# Side-chain changes in a minibinder against a DUF4326 domain

The surface covered by the binder combined a loop rich in methionine and aromatic residues with a neighboring helical stretch of mixed polar and nonpolar character. It belonged to a DUF4326 domain-containing protein from Alphaproteobacteria, and the 80-residue minibinder met it mainly through helices 2 and 4. All structures and outcomes reported here were computed, not measured.

Target sequence: MGEPIRMQRKRTPGWKMPPNTVSVTRPGKWGNPLRVGMWKDFTAADAVRQYQAWLDRDPAVRSYENCFGKPPSCEEIRAELGGKNLACWCALDQPCHADVLLELANRPSAPEPQHNGERR

Starting binder sequence: SPLVERIISLIEESSIEASHKMAAILEEEFNSMKSIKEVIDVAKETIERIKKLPEMSKMAKEFNIRLTKNLAKDAIKKKQ

Predicted starting complex, target first:
């Protein structure tokens, strides 16, 4: 009984998505629009770093919002992916945006803002 | 068009940074154009030139083309 894990989807006949698992592949909502080989020498690690920059709404990559739309919010990630395994085609020994989503979805979040009186 | 030549020279290196710079330049230039026809003509020329770049991957072409189209659409919407 462990933490949610990253899983590799298989193309073999008979393979089924396990229960409590969300696919984070393209073209779905959770797919990474930054793909290996998109630019010269653009690696899997590059694709993950650029995915992180899009999620962070880094001004240096503002054009990603133009092309891909607004990234999912941290609130959305926690609500939809929290506590669930995340499946992608990437081999488990390769960088994958599923690792970013897994961490963000299950990070111990700061409590929702609460008013504890006048102290701030 | 001098703008189109500037854009194509910029993105020939096929880098992430060049694509983001292209977006900033086109956003500013399309918004400053007086006519919708000018925006459309420049966008079409830019897209046709991108399609012909021999060293740019299909995926990078698709990204730069989509970026150009969306920036043109945004500018046209503002002029209407």
């Amino acid at each position: 009984m462990g933490e949610p894990i990253r899983m590799q989807r298989k193309r073999t006949p008979g393979w089924k998505m396990p229960p409590n698992t969300v696919s984070v592949t393209r073209p779905g909502k959770w797919g990474n629009p930054l793909r290996v080989g998109m630019w010269k020498d653009f690696t899997a690690a590059d694709a993950v770093r650029q995915y992180q920059a899009w999620l962070d709404r880094d001004p240096a990559v503002r054009s990603y919002e133009n092309c891909f739309g607004k990234p999912p919010s941290c609130e959305e990630i926690r609500a939809e992916l929290g506590g669930k395994n995340l499946a992608c085609w990437c081999a488990l020994d390769q960088p994958c945006h599923a690792d970013v989503l897994l961490e963000l979805a299950n990070r111990p979040s700061a409590p929702e803002p609460q008013h504890n009186g006048e102290r701030r | 068009s001098p703008l189109v030549e500037r854009i194509i020279s910029l993105i020939e290196e096929s880098s992430i940074e060049a694509s983001h710079k292209m977006a900033a330049i086109l956003e500013e230039e399309f918004n400053s154009m007086k006519s919708i026809k000018e925006v459309i003509d420049v966008a079409k020329e830019t897209i046709e030139r991108i399609k012909k770049l021999p060293e740019m991957s299909k995926m990078a072409k698709e990204f730069n083309i989509r970026l150009t189209k969306n920036l043109a659409k945004d500018a046209i919407k503002k002029k209407q």

On binder helix 2, Ile16 lay against target Trp39, Phe42 and Gln50, His20 hydrogen-bonded to target Ser63, and Glu27 formed a salt bridge with target Arg62. On binder helix 4, Met59 and Phe63 met the loop around target Met38, while Arg66, Leu67, Asn70 and Leu71 lined target Asn66 and Cys67. Each design was made from, and compared with, the current lead, initially the starting binder.

## The polar rim and the surface around target Met38

Design 1 combined S14R, E27Q and R66N, and the predicted complex stayed about as strong as before. Binder Arg14, in the loop before helix 2, gained a main-chain hydrogen bond with target Lys40 but brought two positive charges close together. Gln27 gave up the salt bridge to target Arg62, and binder Asn66 lost the arginine's hold on target Cys67. Gains and losses may have cancelled, and the changes were not kept.

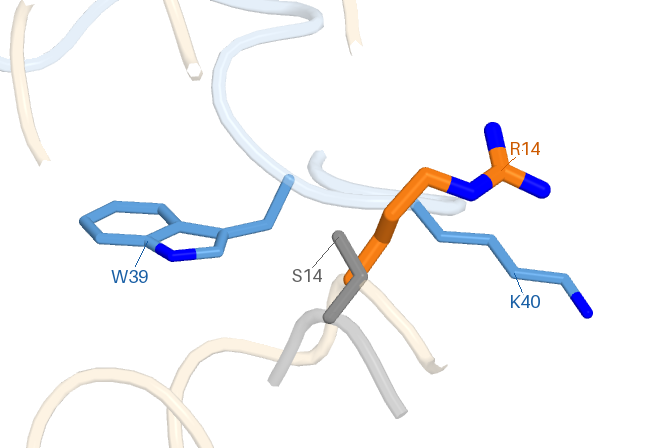
S14R near target Trp39 and Lys40, with the old side chain in gray, the new one in orange and target residues in blue. Each close-up shows one of several predicted models, with close polar atoms joined by dashes; the text follows the consensus of the predictions, so the two can differ.

For M59Q, in design 2, the model expected binding to hold. Binder Met59 had rested against target Arg35, Gly37 and Met38, and glutamine retained Arg35 and Met38. A flexible polar side chain of similar length apparently served as well, so the lead was unchanged.

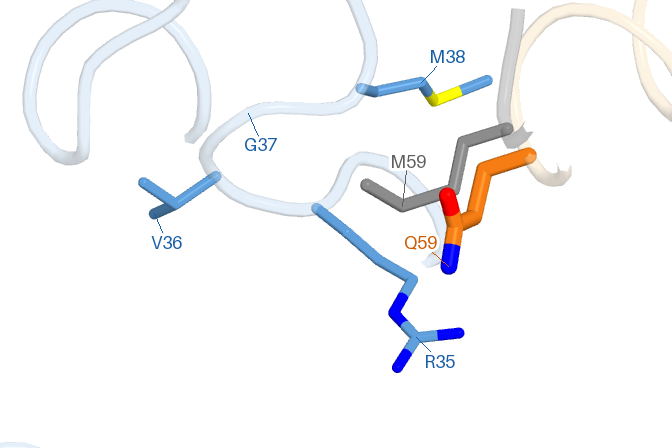
M59Q beside target Arg35, Val36, Gly37 and Met38.

Against the current lead, design 3, carrying F63R, lost heavily on predicted affinity. Binder Phe63 had sat among target Met38, Trp39, Tyr64, Cys67 and Phe68. The variant could not be placed reliably on the target, so its contacts were unknown. Replacing an aromatic ring with a charge in such nonpolar surroundings would probably be costly, and phenylalanine was retained.

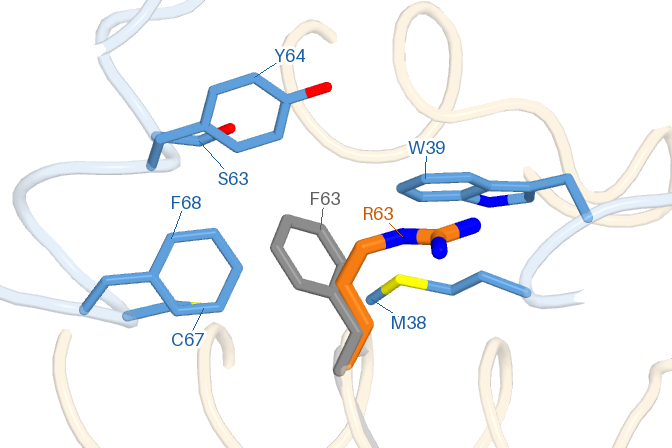
F63R, laid onto the earlier design's pose, among target Met38, Trp39, Tyr64, Cys67 and Phe68.

## Helix 2 and the ring of target Trp39

Design 4 introduced I16P and was predicted to bind better than the current lead. Proline kept the isoleucine's contacts with target Trp39 and Phe42 and lost the one with Gln50, so added contact did not explain the gain. Proline fits well near the start of a helix, and it may have stiffened the binder there while offering a compact nonpolar ring to the aromatics. This design became the lead.

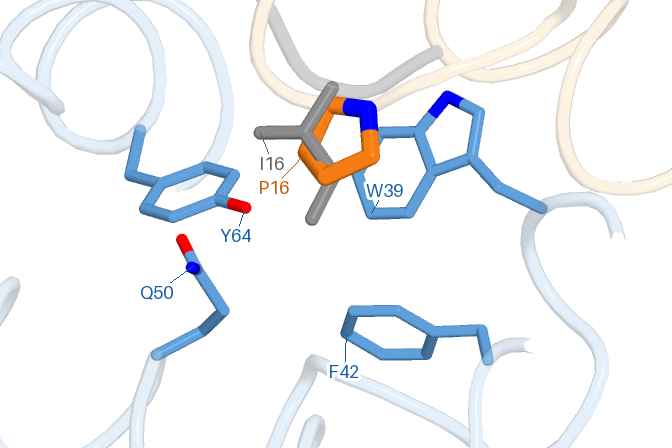
I16P beside target Trp39, Phe42, Gln50 and Tyr64.

With S15E, H20I and L67F together, design 5 weakened the modelled complex. Binder Glu15 made a backbone hydrogen bond to target Trp39, and Phe67 reached target Tyr64, which binder Phe63 no longer touched. Ile20 also met Tyr64 but lacked the histidine's contacts with target Ala60 and Val61 and its hydrogen bond to Ser63. That missing bond was a plausible cause, although no change was isolated. The design was set aside.

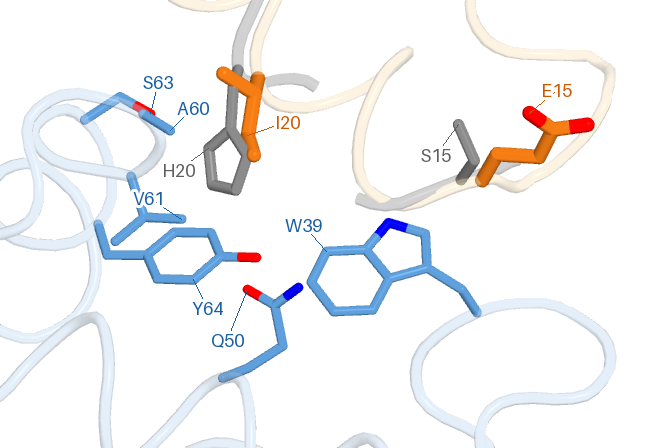
H20I and S15E with target Trp39, Ala60, Val61, Ser63 and Tyr64.

For design 6, with P16W, S19W and H20Y, binding was expected to fall. Binder Trp16 added a contact with target Gln50, and Trp19 spread across target Trp39, Ser63, Tyr64 and Cys67, where serine had only grazed the surface. However, Tyr20 lost the hydrogen bond to target Ser63, and binder Phe63 lost target Tyr64 and Phe68. The larger rings may have crowded Phe63 out of position, and none was kept.

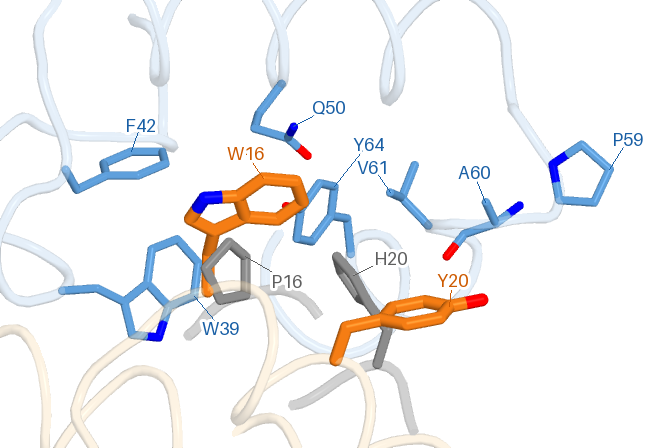
H20Y and P16W with target Trp39, Phe42, Gln50, Ala60, Val61 and Tyr64.

Design 7, with S14R alone, tied with the current lead on predicted affinity. Binder Arg14 again lay along target Lys40 and shared a main-chain hydrogen bond with it, where serine had made only glancing contact. Elsewhere, binder Ser57 lost its bond to the backbone of target Met38. The exchange brought no net benefit, and Ser14 stayed.

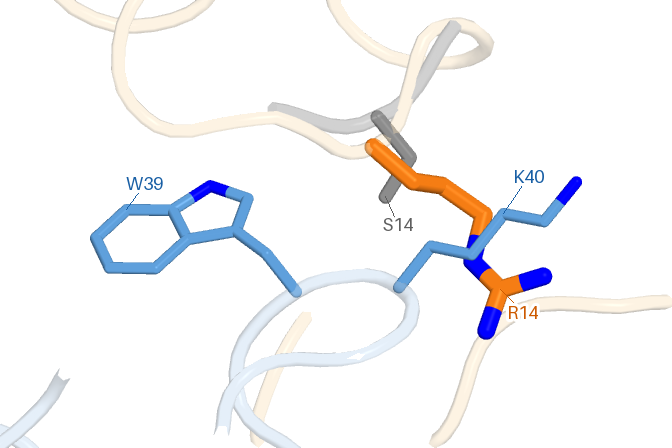
S14R next to target Trp39 and Lys40.

## The target's nonpolar patch and its Ser63 edge

The comparison for design 8, containing A23V, A60I and F63H, gave far worse predicted binding. Binder Val23 touched target Ser63 as alanine had, and Ile60 made firmer contact with target Met38. His63 retained target Cys67 and Phe68 but lost Met38, Trp39 and Tyr64, while binder Met59 also lost Met38. Together with design 3, this suggested that a smaller or more polar residue could not replace Phe63, though the other changes may have contributed. The lead stood.

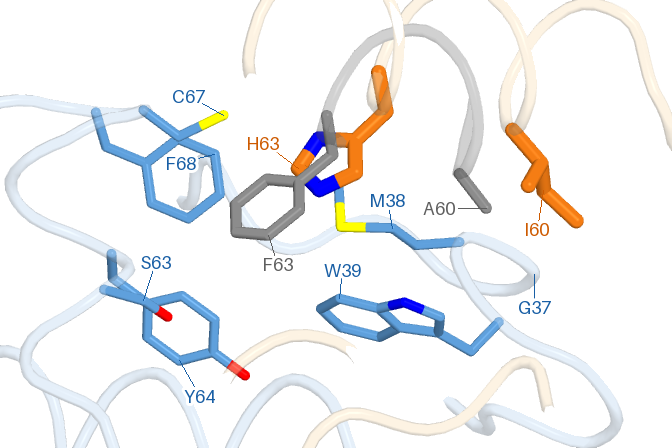
F63H and A60I among target Met38, Trp39, Tyr64, Cys67 and Phe68.

Owing to H20F, R66Q and L71M in combination, the predicted complex weakened in design 9. Binder Phe20 covered the same target residues as histidine but could not hydrogen-bond to Ser63. Gln66 still touched target Cys67 without bonding to its backbone, and Met71, like leucine, only brushed target Asn66. Losing the bond from position 20 had again accompanied a decline, and the changes were dropped.

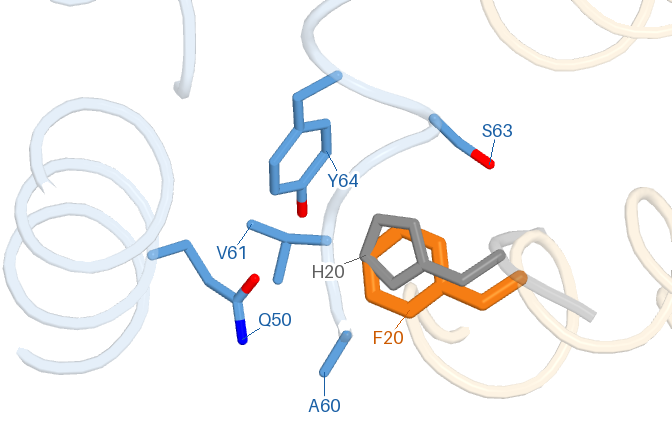
H20F beside target Ala60, Val61, Ser63 and Tyr64.

For S19T, in design 10, the model expected binding to rise. Binder Ser19 had scarcely reached target Trp39, whereas threonine both rested against it and hydrogen-bonded to it. The added methyl group probably supplied nonpolar contact and helped orient the hydroxyl. Binder Ser14 also gained a bond to the backbone of target Lys40, and Asp74 one to target Asn66, although some helix 4 contacts were lost. This design became the lead, carrying I16P and S19T.

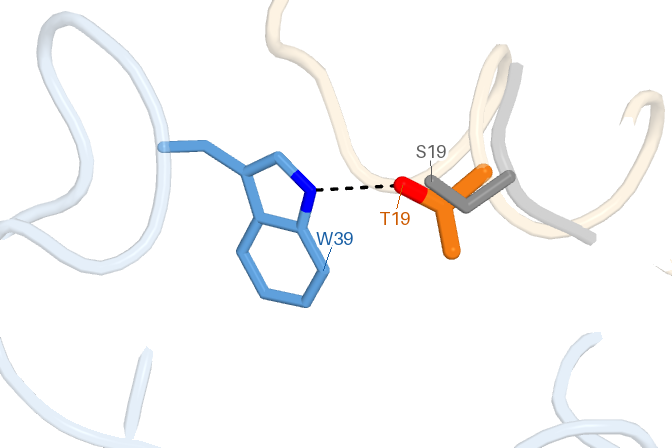
S19T against target Trp39.

## The target-facing side of helix 4

Against the current lead, design 11, with E27R, A60V and L67M, lost by a wide margin on predicted affinity. Binder Arg27 hydrogen-bonded to target Asn66 but replaced the salt bridge to Arg62 with a pairing of like charges. Met67 extended to target Ser63 and Asn66, and Val60 pressed on target Trp39, from which binder Thr19 disengaged. Charge repulsion and disturbance around Trp39 were both plausible causes. The design was discarded.

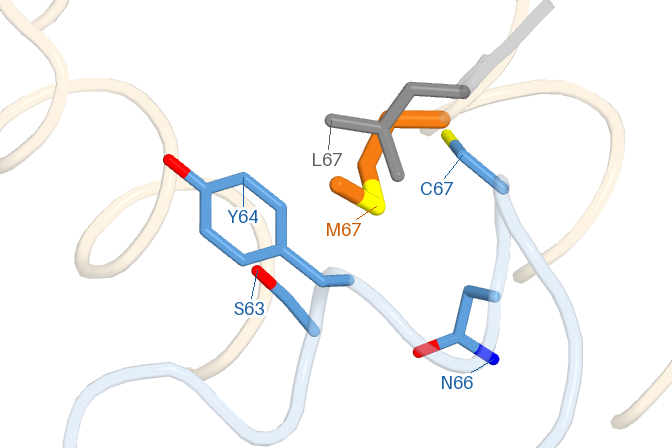
L67M with target Ser63, Tyr64, Asn66 and Cys67.

Design 12 carried R66Y, and its predicted binding was equivalent to that of the current lead. Binder Arg66 had hydrogen-bonded to the backbone of target Cys67, whereas tyrosine simply lay against that residue. Ring contact may have compensated for the lost bond, indicating that a positive charge was not essential here. Arginine was retained.

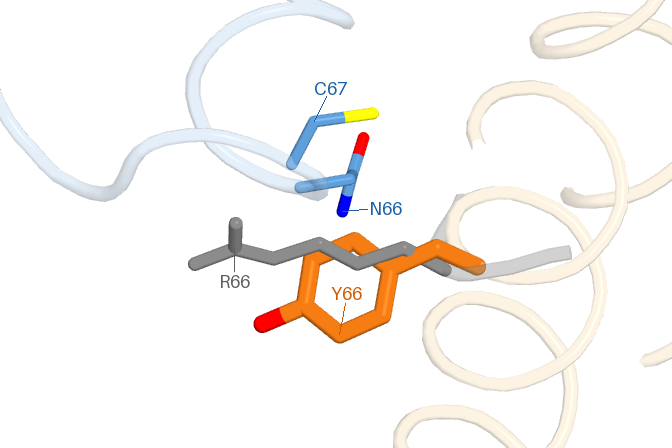
R66Y beside target Asn66 and Cys67.

With M59F, A60E and K79R, design 13 produced a weaker modelled complex. Binder Phe59 kept target Arg35 but lost Gly37 and Met38, perhaps because a rigid ring followed the loop less well than methionine or glutamine. Glu60 put a charge against target Trp39, and position 79 stayed clear of the target with either side chain. Binder Ser14 also lost its main-chain bond with target Lys40. None of the changes was carried forward.

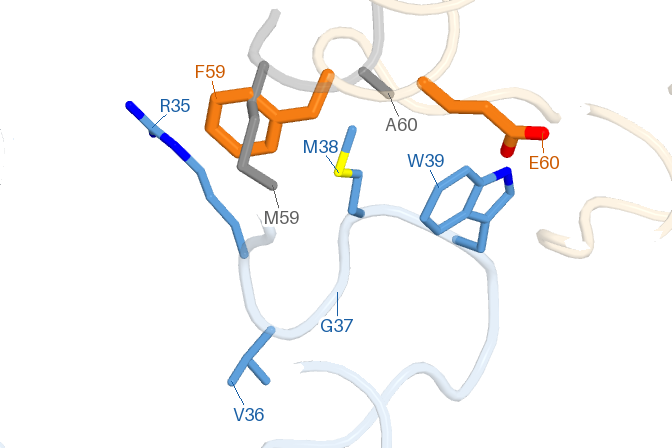
M59F and A60E along the target loop from Arg35 to Trp39.

## Helix 2, its preceding loop and the target Asn66 rim

For P16G, in design 14, binding was expected to fall sharply. Binder Pro16 had rested on target Trp39 and Phe42, but glycine only skimmed Trp39, and neighboring binder Ser15 lost its backbone hydrogen bond to that tryptophan. Glycine removed both nonpolar surface and backbone restraint, supporting the inference that proline supplied both. Pro16 stayed.

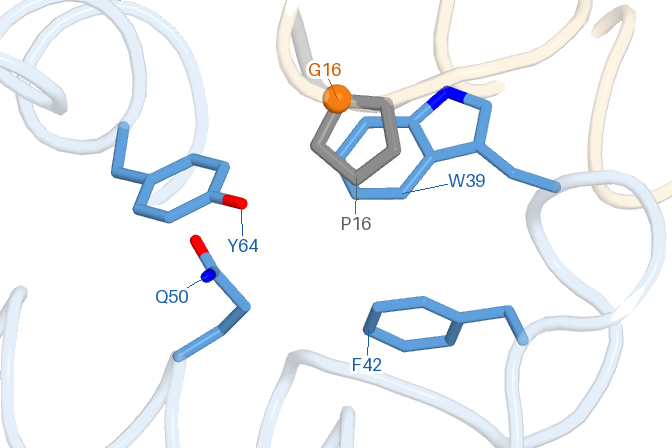
P16G beside target Trp39, Phe42, Gln50 and Tyr64.

Design 15, combining H20N, N70S and L71I, beat the current lead on predicted affinity. Binder Asn20 preserved the hydrogen bond to target Ser63 and contact with Val61, while trading Tyr64 for Ala60. Ser70 kept the bond to the backbone of target Asn66 and added another to that residue, whereas Ile71 touched it less than leucine had. Binder Pro16 also reached target Gln50. Smaller polar side chains may have allowed a closer fit, but the gain could not be assigned to any one change. All were adopted in the new lead.

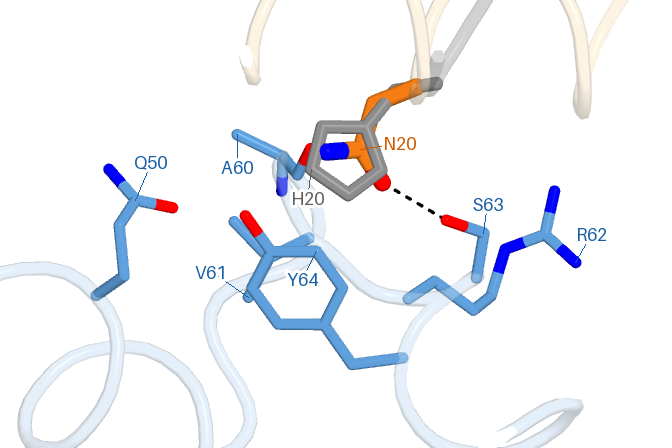
H20N with target Gln50, Ala60, Val61, Ser63 and Tyr64.

Design 16, with S1N, S14R and E27Q, was computed to bind worse than the current lead. Binder position 1 remained away from the target, and Gln27 again lost the salt bridge to target Arg62. Arg14 kept the main-chain bond with target Lys40 but lacked the serine's additional bond to the Lys40 backbone. Serine had not made that bond in the leads for designs 1 and 7, which may explain why arginine was tolerated then. The lead was unchanged.

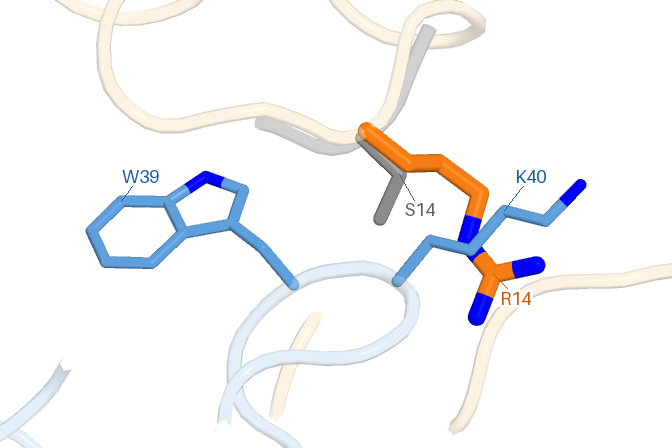
S14R alongside target Trp39 and Lys40.

Owing to the combination of S14R, S15T and R66N, the predicted complex weakened in design 17. Binder Thr15 preserved the backbone bond to target Trp39. Arg14 again forfeited the serine's extra bond to target Lys40, and binder Asn66 no longer reached target Cys67. Either loss could have mattered, and the design was not kept.

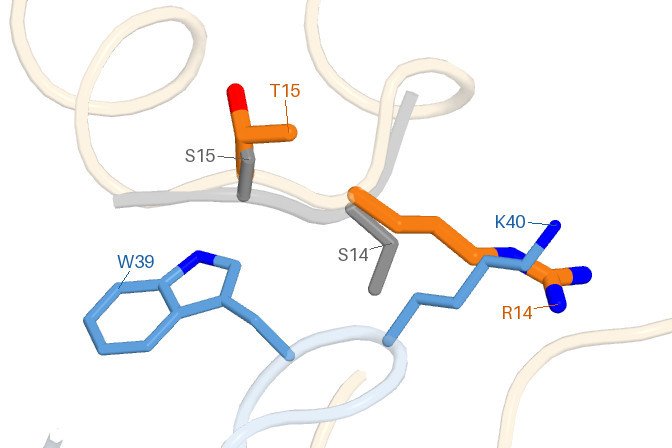
S14R and S15T near target Trp39 and Lys40.

For S14P, in design 18, the model expected binding to fall. Binder Pro14 lost the serine's hydrogen bonds with target Lys40 and only grazed Trp39, while Pro16 lost target Gln50. Proline has neither a hydroxyl nor a backbone NH, so the residue that suited position 16 probably could not meet the polar requirements here. Ser14 was retained.

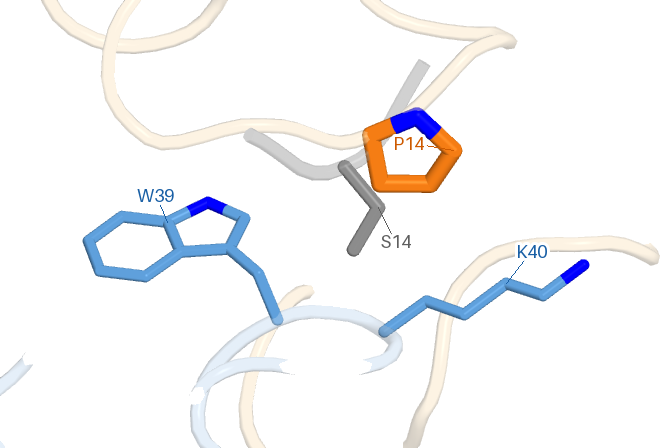
S14P next to target Trp39 and Lys40.

## The whole interface

Design 15 was the best overall and carried I16P, S19T, H20N, N70S and L71I. It was predicted to bind far better than the starting binder, with a confidently modelled interface.

Final binder sequence: SPLVERIISLIEESSPEATNKMAAILEEEFNSMKSIKEVIDVAKETIERIKKLPEMSKMAKEFNIRLTKSIAKDAIKKKQ

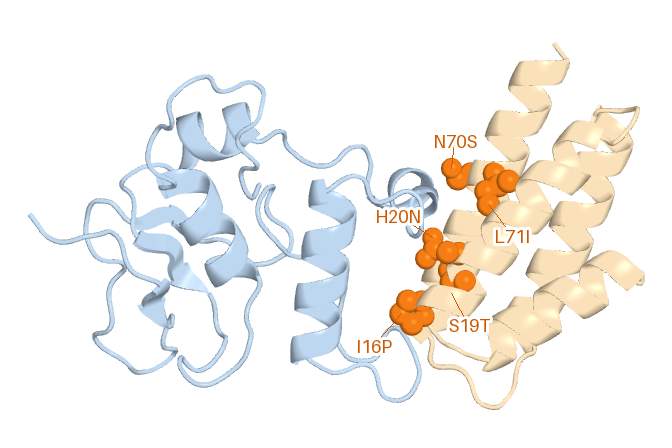
The whole final complex, with the target in pale blue, the binder in pale orange and side chains that differ from the start as orange spheres.

The predictions favored a nonpolar center built on binder Phe63, against target Met38, Trp39, Cys67 and Phe68, and binder Pro16, against target Trp39 and Phe42. Around it they favored small hydrogen-bonding side chains: Thr19 for target Trp39, Ser14 for the target Lys40 backbone and, as part of a combined change, Asn20 for target Ser63 and Ser70 for target Asn66. Binder Glu27 complemented target Arg62, although its contribution was never isolated. Binder position 59 accepted methionine or glutamine, and position 66 accepted arginine or tyrosine.

The clearest changes to avoid were arginine at binder position 63, glycine at 16 and proline at 14. Combined changes also argued, less directly, against histidine at binder position 63, a positive charge at 27, enlarging Ala60, bulky aromatics along helix 2, and any residue at 20 that gave up the hydrogen bond to target Ser63.